The starting design is an antibody Fv that sits on a largely helical face of its target, a peptidase M15C domain-containing protein.

Target sequence: MKLSEKQIIFSKNIASLIVYADMIGIDLTFGDAFRSESQILLNFFGYKVVKGGLFGVKLVKHRKLSKTLKSLHAKRLAVDFNFFVNGELTYDKEKLLELGEFWEGLHPDNKWGGFWKFLDTPHFQMNN

Starting design: VH: QVQLQQPGAEVVKPGASVRLSCKASGYTFTNHAINWVKQRPGQGLEWIGNIQPHKGKTNHNEKFKSKATLTADTSSSTAYMQLSSLTSDDSAVYYCARKDYHNFDRDYWGQGTTLTVSS VL: DVQMTQSPASLSVSVGETVTITCRASENIKKLFAWYQQKQGKSPQLLVYAISMLAAGVPSRFSGSGSGTQYSLKINSLQSEDFGSYYCQHDSFFPWTFGSGTKLEIK

In silico complex, binder last:
Amino acid sequence: MKLSEKQIIFSKNIASLIVYADMIGIDLTFGDAFRSESQILLNFFGYKVVKGGLFGVKLVKHRKLSKTLKSLHAKRLAVDFNFFVNGELTYDKEKLLELGEFWEGLHPDNKWGGFWKFLDTPHFQMNN
Amino acid sequence: QVQLQQPGAEVVKPGASVRLSCKASGYTFTNHAINWVKQRPGQGLEWIGNIQPHKGKTNHNEKFKSKATLTADTSSSTAYMQLSSLTSDDSAVYYCARKDYHNFDRDYWGQGTTLTVSS
Amino acid sequence: DVQMTQSPASLSVSVGETVTITCRASENIKKLFAWYQQKQGKSPQLLVYAISMLAAGVPSRFSGSGSGTQYSLKINSLQSEDFGSYYCQHDSFFPWTFGSGTKLEIK
Repeated sequence: MKLSEKQIIFSKNIASLIVYADMIGIDLTFGDAFRSESQILLNFFGYKVVKGGLFGVKLVKHRKLSKTLKSLHAKRLAVDFNFFVNGELTYDKEKLLELGEFWEGLHPDNKWGGFWKFLDTPHFQMNN
Repeated sequence: QVQLQQPGAEVVKPGASVRLSCKASGYTFTNHAINWVKQRPGQGLEWIGNIQPHKGKTNHNEKFKSKATLTADTSSSTAYMQLSSLTSDDSAVYYCARKDYHNFDRDYWGQGTTLTVSS
Repeated sequence: DVQMTQSPASLSVSVGETVTITCRASENIKKLFAWYQQKQGKSPQLLVYAISMLAAGVPSRFSGSGSGTQYSLKINSLQSEDFGSYYCQHDSFFPWTFGSGTKLEIK
């Protein structure tokens, strides 16, 4: 399957996820969708870019934000959300479990970060 | 066009087993669960359970867990329900159905198989 | 399991009348609540989804409402094609359950 064909399926599945979330009383806002190659490298190696230095920008040490150089955000096959239940922000797995189960039941390649050993409840993806 | 095709009728003897089929077309079979519903003559609707074809994962109404075995054959796009140890209480119309989570304003039902358990 | 108690069990009415069918859930359910219409000898057809949203092709004389444990289907100005059986259904939790049904007959 071509990458673009996967991206089309992913986009349609995200639309269904958004509608389903509303039907079960979970309001969503978008977090990250696309992530650039440069940002993936910064997240993996624990750096950020700040203003300053001789050339007007510099690279400074920061905590590592990712354990991988392969990110489905770079392929537009992943998206992060923020969640509100009764007007209150939440990332609690228990409150989001039904949404994650819906996502994984919607397509064989769909994975929710809330089922991972290294918990990532904002994260919804389609495996490549 | 999404279609779920079921045989119209099956006649079987008490104590036997039967396997009812539901052939899907017009969509990617592996991506959507198939639900099974029982309706005895003049009675209401009972959800039996469902199957997710790509993983073979099933959910059952506990009432039917020992009676009904749900399977799917992805190569033929066909869901199956096997009913065991048949009695007259199993005489009913059995529907297969699919939710549409991309178009919530519709779903899809087979025409039903009328199962008659008769000596 | 969520029990769905539907009333009335049957109703004899004339064309042009307005009817209300009710469904009570044994516990709170979310927006995953639907109404189905079934004609004699036919498979069920989705009528209302998400409590109050009309299914594709359903005329505006049908309306759904409710919250928590109490739900209703209203049919304004009943037409001859509206006679048949009506079922409420939830799919918020396994097992999914249907109401006991309401048979709508010509007076």

All poses and binding outcomes here come from structure prediction, and none is measured. Binder residues carry H: (heavy chain) or L: (light chain), target residues have no prefix, and numbering is sequential along each chain.

In CDR-L1, L:K30, L:K31 and L:L32 together cover Y20, M23 and I24, and the two lysines form salt bridges with E98 and D22, respectively. In CDR-H3, H:Y101 meets S16 and F102, H:H102 meets K12 and N13, and H:F104 rests on V19 and M23. CDR-H2 places H:H54 against P108 and H:K55 near the like-charged K111. This design is the first reference, the running best from which each variant is made and against which it is compared.

L:K31R + L:A50Y changes a lysine that pairs with D22 and holds M23 through packing and a backbone hydrogen bond, along with an alanine that grazes M23. Predicted binding is down against the reference. The variant cannot be placed reliably, so its contacts are unknown. Two larger side chains may crowd the surface around M23.

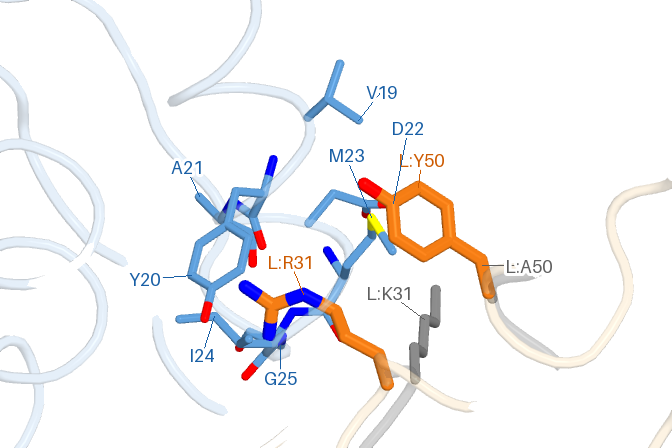
L:K31R + L:A50Y is overlaid on the reference pose near D22 and M23, with old side chains gray, new ones orange and target residues blue. Dashes in these pictures mark polar contacts in a single prediction; a bond that most other predictions lack is treated as absent in the text.

H:H102G + H:F104W replaces the histidine that touches K12 and hydrogen-bonds to N13, and the phenylalanine over V19 and M23. In modelled binding, this variant is impaired, and no dependable pose emerges. Glycine removes a polar side chain and may loosen the loop, while tryptophan may be too large; either could be responsible.

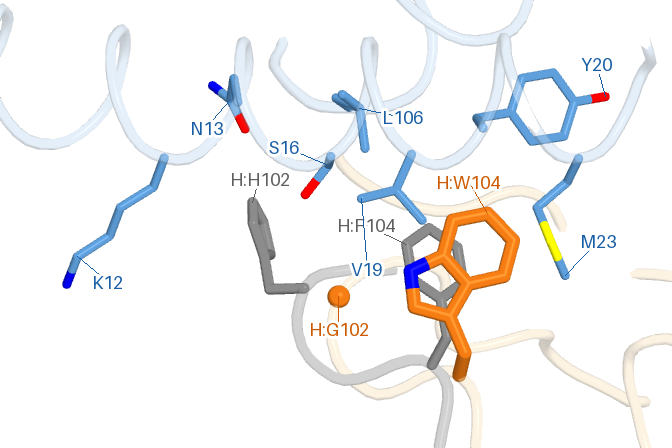
H:H102G + H:F104W is shown with K12, N13, V19 and M23.

H:T30A + L:L32M alters a threonine at the edge of P108 and the leucine seated among Y20, M23 and I24. The pair is predicted to be affinity-reducing, and its placement is uncertain. Flexible methionine may fit this hydrophobic patch less well than branched leucine, although the threonine mutation could also contribute.

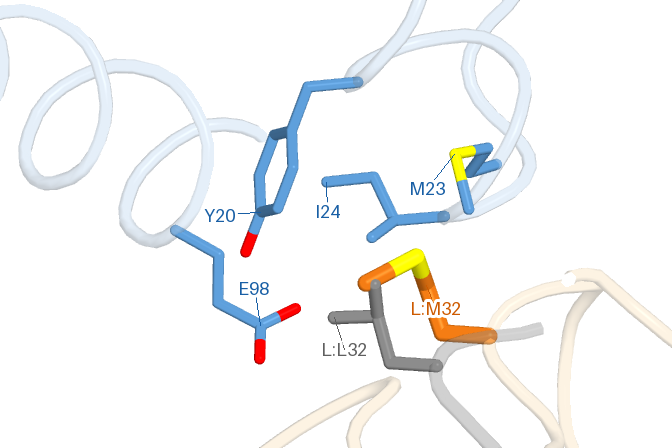
L:L32M is shown with Y20, M23 and I24.

H:Q52I + L:F94L changes a glutamine that just reaches G105 and a phenylalanine with no stable target contact. For this binder, the pair greatly helps predicted binding, and the variant becomes the reference. H:I52 settles against G105, while L:L94 makes no consistent contact. Elsewhere, L:F93 gains a backbone hydrogen bond to Y20, L:S92 hydrogen-bonds to E98, and L:K30 reaches G25 while losing its E98 salt bridge. Glycine leaves a helix surface open to close packing, which plausibly suits nonpolar isoleucine, but neither mutation is tested alone.

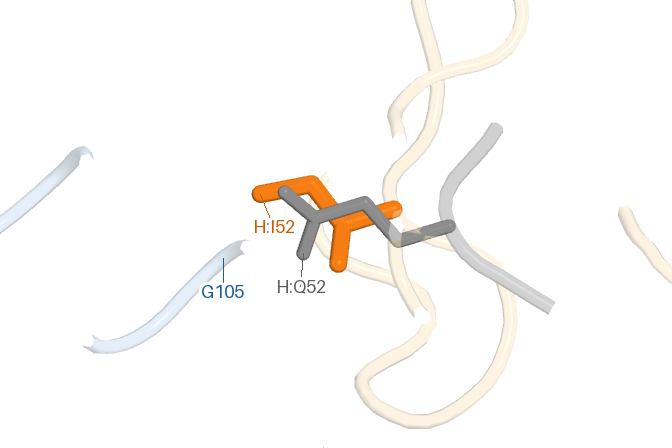
H:Q52I is shown beside G105.

H:T30E + H:K55F replaces a threonine now lacking steady contact and a lysine that now lies against E104 in a salt bridge. Computed binding falls far below that of the reference, with no trustworthy pose. The new carboxylate or the bulky ring may be poorly accommodated at this edge, so the result does not establish that the salt bridge is needed.

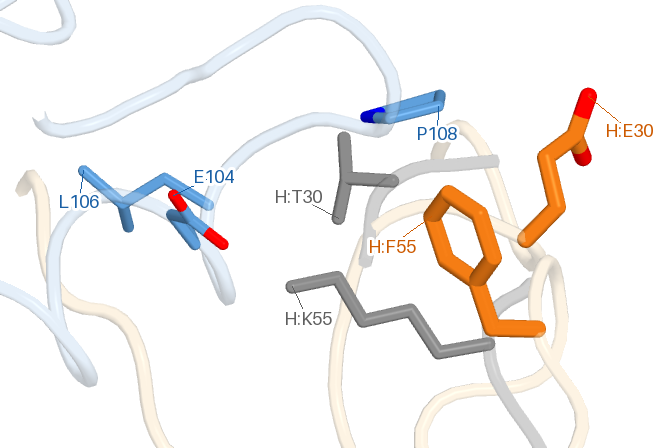
H:T30E + H:K55F is overlaid on the reference pose near E104, L106 and P108.

H:A33P changes a CDR-H1 alanine that has no persistent contact. Predicted binding is improved, and the mutation is carried forward. The proline only brushes G105, while L:F93 gains contact with that glycine and L:S92 loses its hydrogen bond to E98. With so little direct contact, the benefit may come from proline restricting the backbone to a suitable shape.

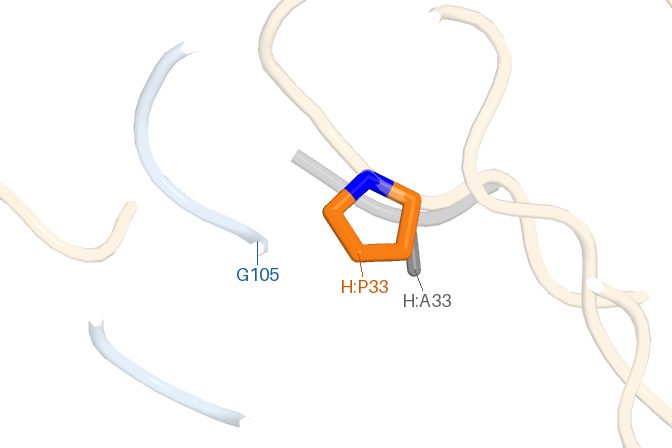
H:A33P is shown beside G105.

L:A55G removes a methyl group from a CDR-L2 position that does not engage the target. It is computed to be affinity-neutral and is not kept. The glycine also stays out of the interface, which probably explains the lack of effect.

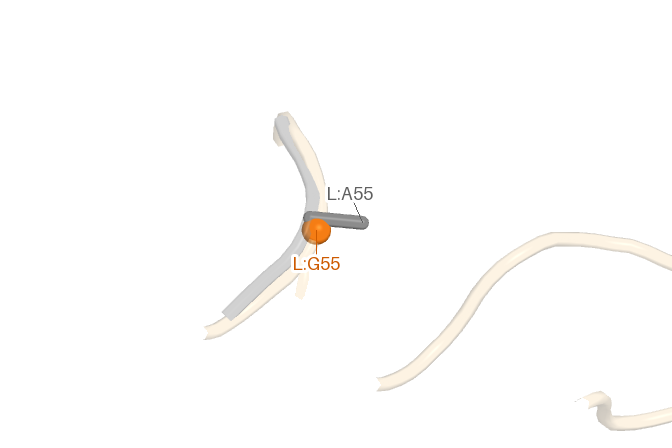
L:A55G is shown with no target residue close enough to draw.

L:M53L + L:P95S changes residues in CDR-L2 and CDR-L3, neither in steady contact with the target. The pair helps modelled binding, and this variant becomes the reference. Neither new residue engages the target, but H:H102 gains packing with N13 and a hydrogen bond to S16, and L:F93 reaches E101. H:K55 loses its packing against E104 while keeping the salt bridge. An indirect adjustment of the loops is plausible, though the contacts do not reveal which mutation matters.

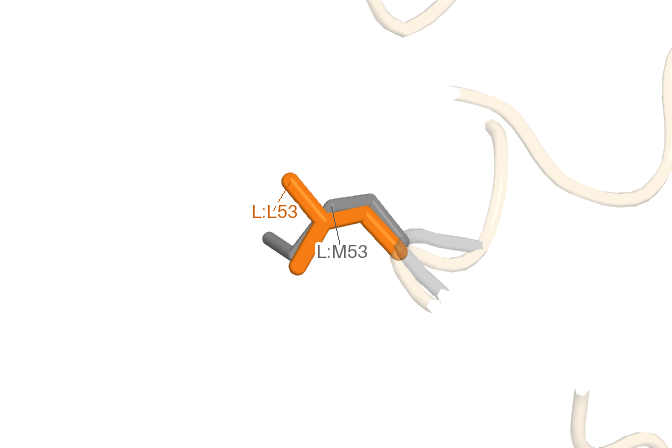
L:M53L is shown with no target residue near enough to appear.

L:L32F puts an aromatic ring in place of the leucine touching Y20, M23 and I24. Predicted binding is sharply down against the reference. Phenylalanine touches the same residues, so the contacts alone do not explain the loss. Together with the earlier methionine variant, this suggests that the patch needs leucine's size and shape as well as its hydrophobicity.

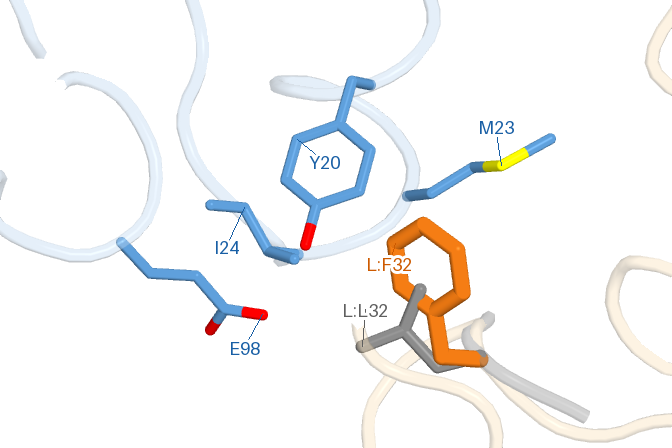
L:L32F is shown with Y20, M23, I24 and E98.

H:K57W replaces a CDR-H2 lysine that forms a salt bridge with E101. Modelled binding is essentially unchanged, and the reference stands. Tryptophan lies against E101, while H:K55 regains packing with E104 but approaches the positive K111. The added packing may roughly offset the less favorable electrostatics.

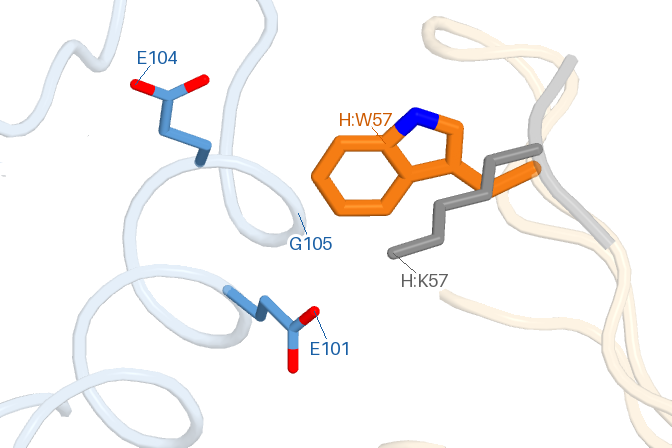
H:K57W is shown with E101, E104 and G105.

L:L94W enlarges a leucine that, in the current reference, touches E101. The prediction is affinity-neutral, so leucine stays. Tryptophan keeps that contact, and packing appears between H:K55 and E104 and between H:H102 and K12. However, H:I52 leaves G105 and the CDR-H2 salt bridges to E101 and E104 disappear, so gains and losses may cancel.

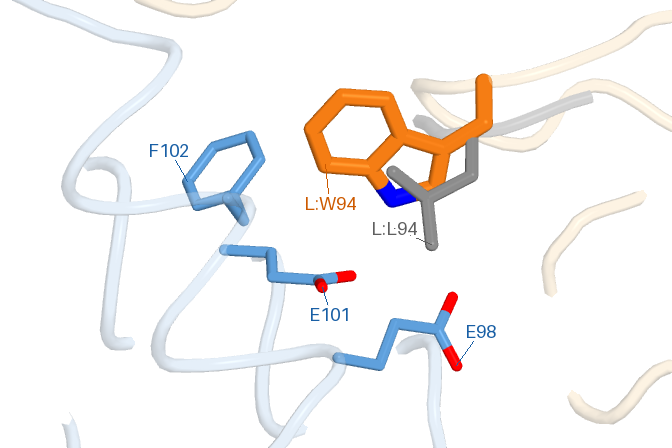
L:L94W is shown with E98, E101 and F102.

H:Y101S + L:F93T replaces two aromatic residues that both rest on Y20 and F102, with L:F93 also covering E101 and G105. Their backbones hydrogen-bond to S16 and Y20, respectively. For this binder, the pair hinders predicted binding. The backbone bonds and F102 contacts survive, but H:S101 loses Y20, L:T93 loses E101 and G105, and H:I52 also leaves G105. Small polar side chains probably underfill this surface, despite new contacts from H:F104 to F102 and from L:S92 to E98.

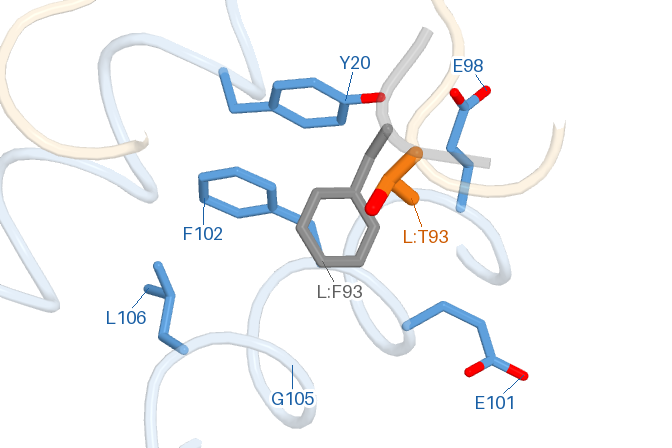
L:F93T is shown with Y20, E101, F102 and G105.

H:K55P + L:K30E removes the lysine paired with E104 and reverses the charge of the one lying along I24 and G25. Computed binding is level with the reference, which is retained. L:E30 keeps the same neighbors, whereas H:P55 has no lasting contact. H:H54 loses its hold on E104, G105 and H107, but H:T30 reaches P108 and H:N31 reaches L106. This edge appears able to trade contacts, and neither lysine seems essential in this combination.

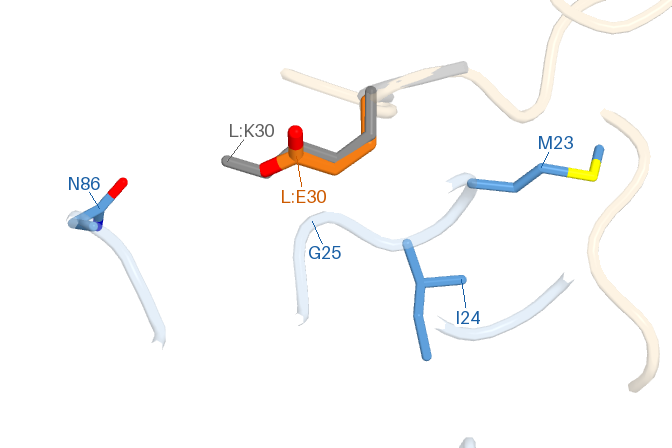
L:K30E is shown with M23, I24, G25 and N86.

H:N31Y + H:H54Y changes an asparagine against H107 and a histidine that hydrogen-bonds to the E104 backbone while touching G105, H107 and P108. Expected binding is about unchanged, and the pair is not adopted. Both tyrosines contact H107 and P108, and H:Y31 adds a hydrogen bond to H107. H:Y54 keeps the bond to E104 but loses G105, and L:S92 again bonds to E98. This target loop seems to have room for larger rings without rewarding them.

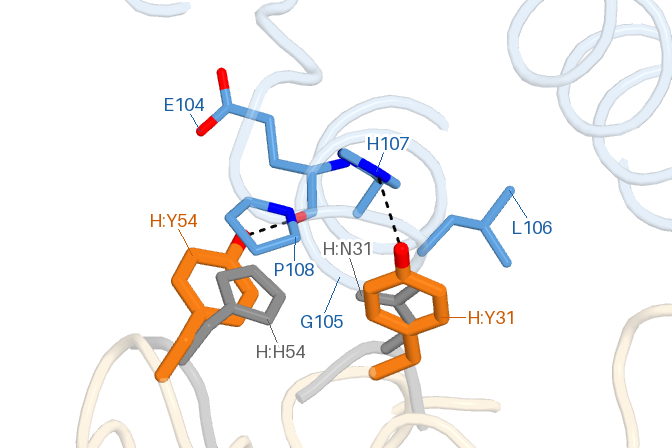
H:N31Y + H:H54Y is shown with E104, G105, H107 and P108.

H:Y101W + L:F93R changes the two aromatic residues that share Y20 and F102. The pair is modelled as affinity-reducing. Tryptophan preserves the tyrosine's contacts, but arginine retains only F102 and loses the backbone bond to Y20. Heavy-chain contacts with E104, G105 and H107 are lost as others form around Y20, D22 and M23. A charged side chain on a nonpolar patch is a likely cause, although tryptophan's effect is not isolated.

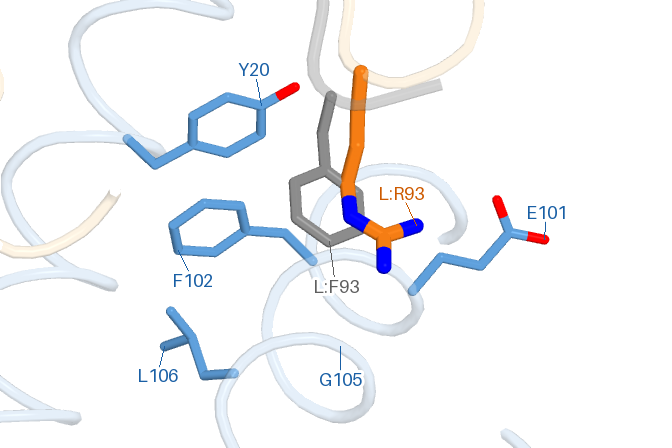
L:F93R is shown with Y20, E101, F102 and G105.

H:Y101I + L:F93L exchanges the same rings over Y20 and F102 for branched aliphatic side chains. This strongly hinders predicted binding. H:I101 keeps the backbone bond to S16 but now touches L106, and L:L93 retains only E101. H:H32 gains F102, while H:I52 loses G105 and both H:N31 and H:H54 lose H107. Neither new residue reaches Y20 or F102, suggesting that hydrophobicity alone cannot replace broad, flat rings here.

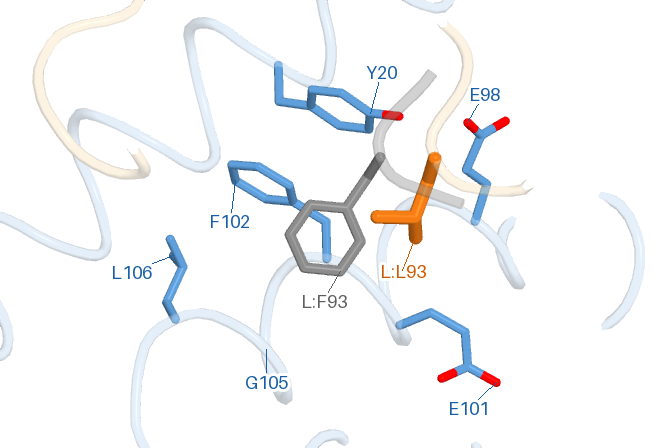
L:F93L is shown with Y20, E101, F102 and L106.

The best design overall carries H:A33P + H:Q52I + L:M53L + L:F94L + L:P95S. It is predicted to bind far better than the starting design, and its interface is modelled with confidence.

Final design: VH: QVQLQQPGAEVVKPGASVRLSCKASGYTFTNHPINWVKQRPGQGLEWIGNIIPHKGKTNHNEKFKSKATLTADTSSSTAYMQLSSLTSDDSAVYYCARKDYHNFDRDYWGQGTTLTVSS VL: DVQMTQSPASLSVSVGETVTITCRASENIKKLFAWYQQKQGKSPQLLVYAISLLAAGVPSRFSGSGSGTQYSLKINSLQSEDFGSYYCQHDSFLSWTFGSGTKLEIK

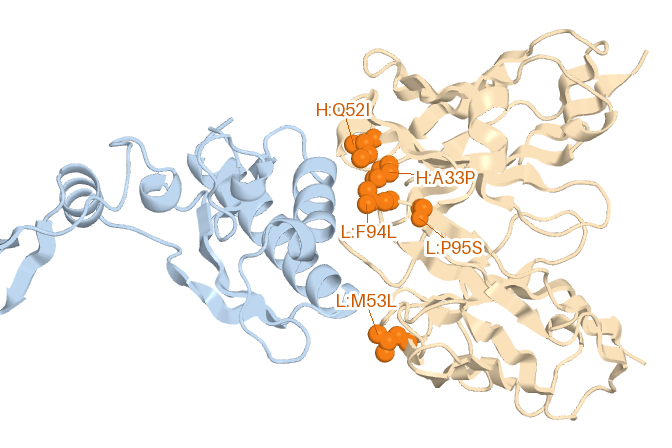
The whole final complex is shown with the target pale blue, the binder pale orange and side chains that differ from the start as orange spheres.

The predictions favor a binder that closely fits the target's hydrophobic helical face. Aromatic residues at H:101 and L:93 cover Y20 and F102, leucine at L:32 fits among Y20, M23 and I24, and H:F104 covers S16, V19 and M23. Polar contacts flank this core, with L:K31 paired to D22 and H:H102 hydrogen-bonded to S16. Apart from L:32, the evidence for these positions comes only from paired mutations. Near G105, proline at H:33 is favored on its own, and isoleucine at H:52 together with leucine at L:94. L:L53 and L:S95 are favored as a pair, apparently indirectly.

The rim is more permissive: the salt bridges from H:K55 and H:K57 can be traded for other contacts, and tyrosines fit beside H107 and P108 without a predicted gain. The predictions argue against phenylalanine at L:32 and against replacing the central aromatic pair with small polar residues, aliphatic residues or tryptophan plus arginine. They also disfavor the variants that add bulk around M23, as well as glutamate at H:30 combined with phenylalanine at H:55.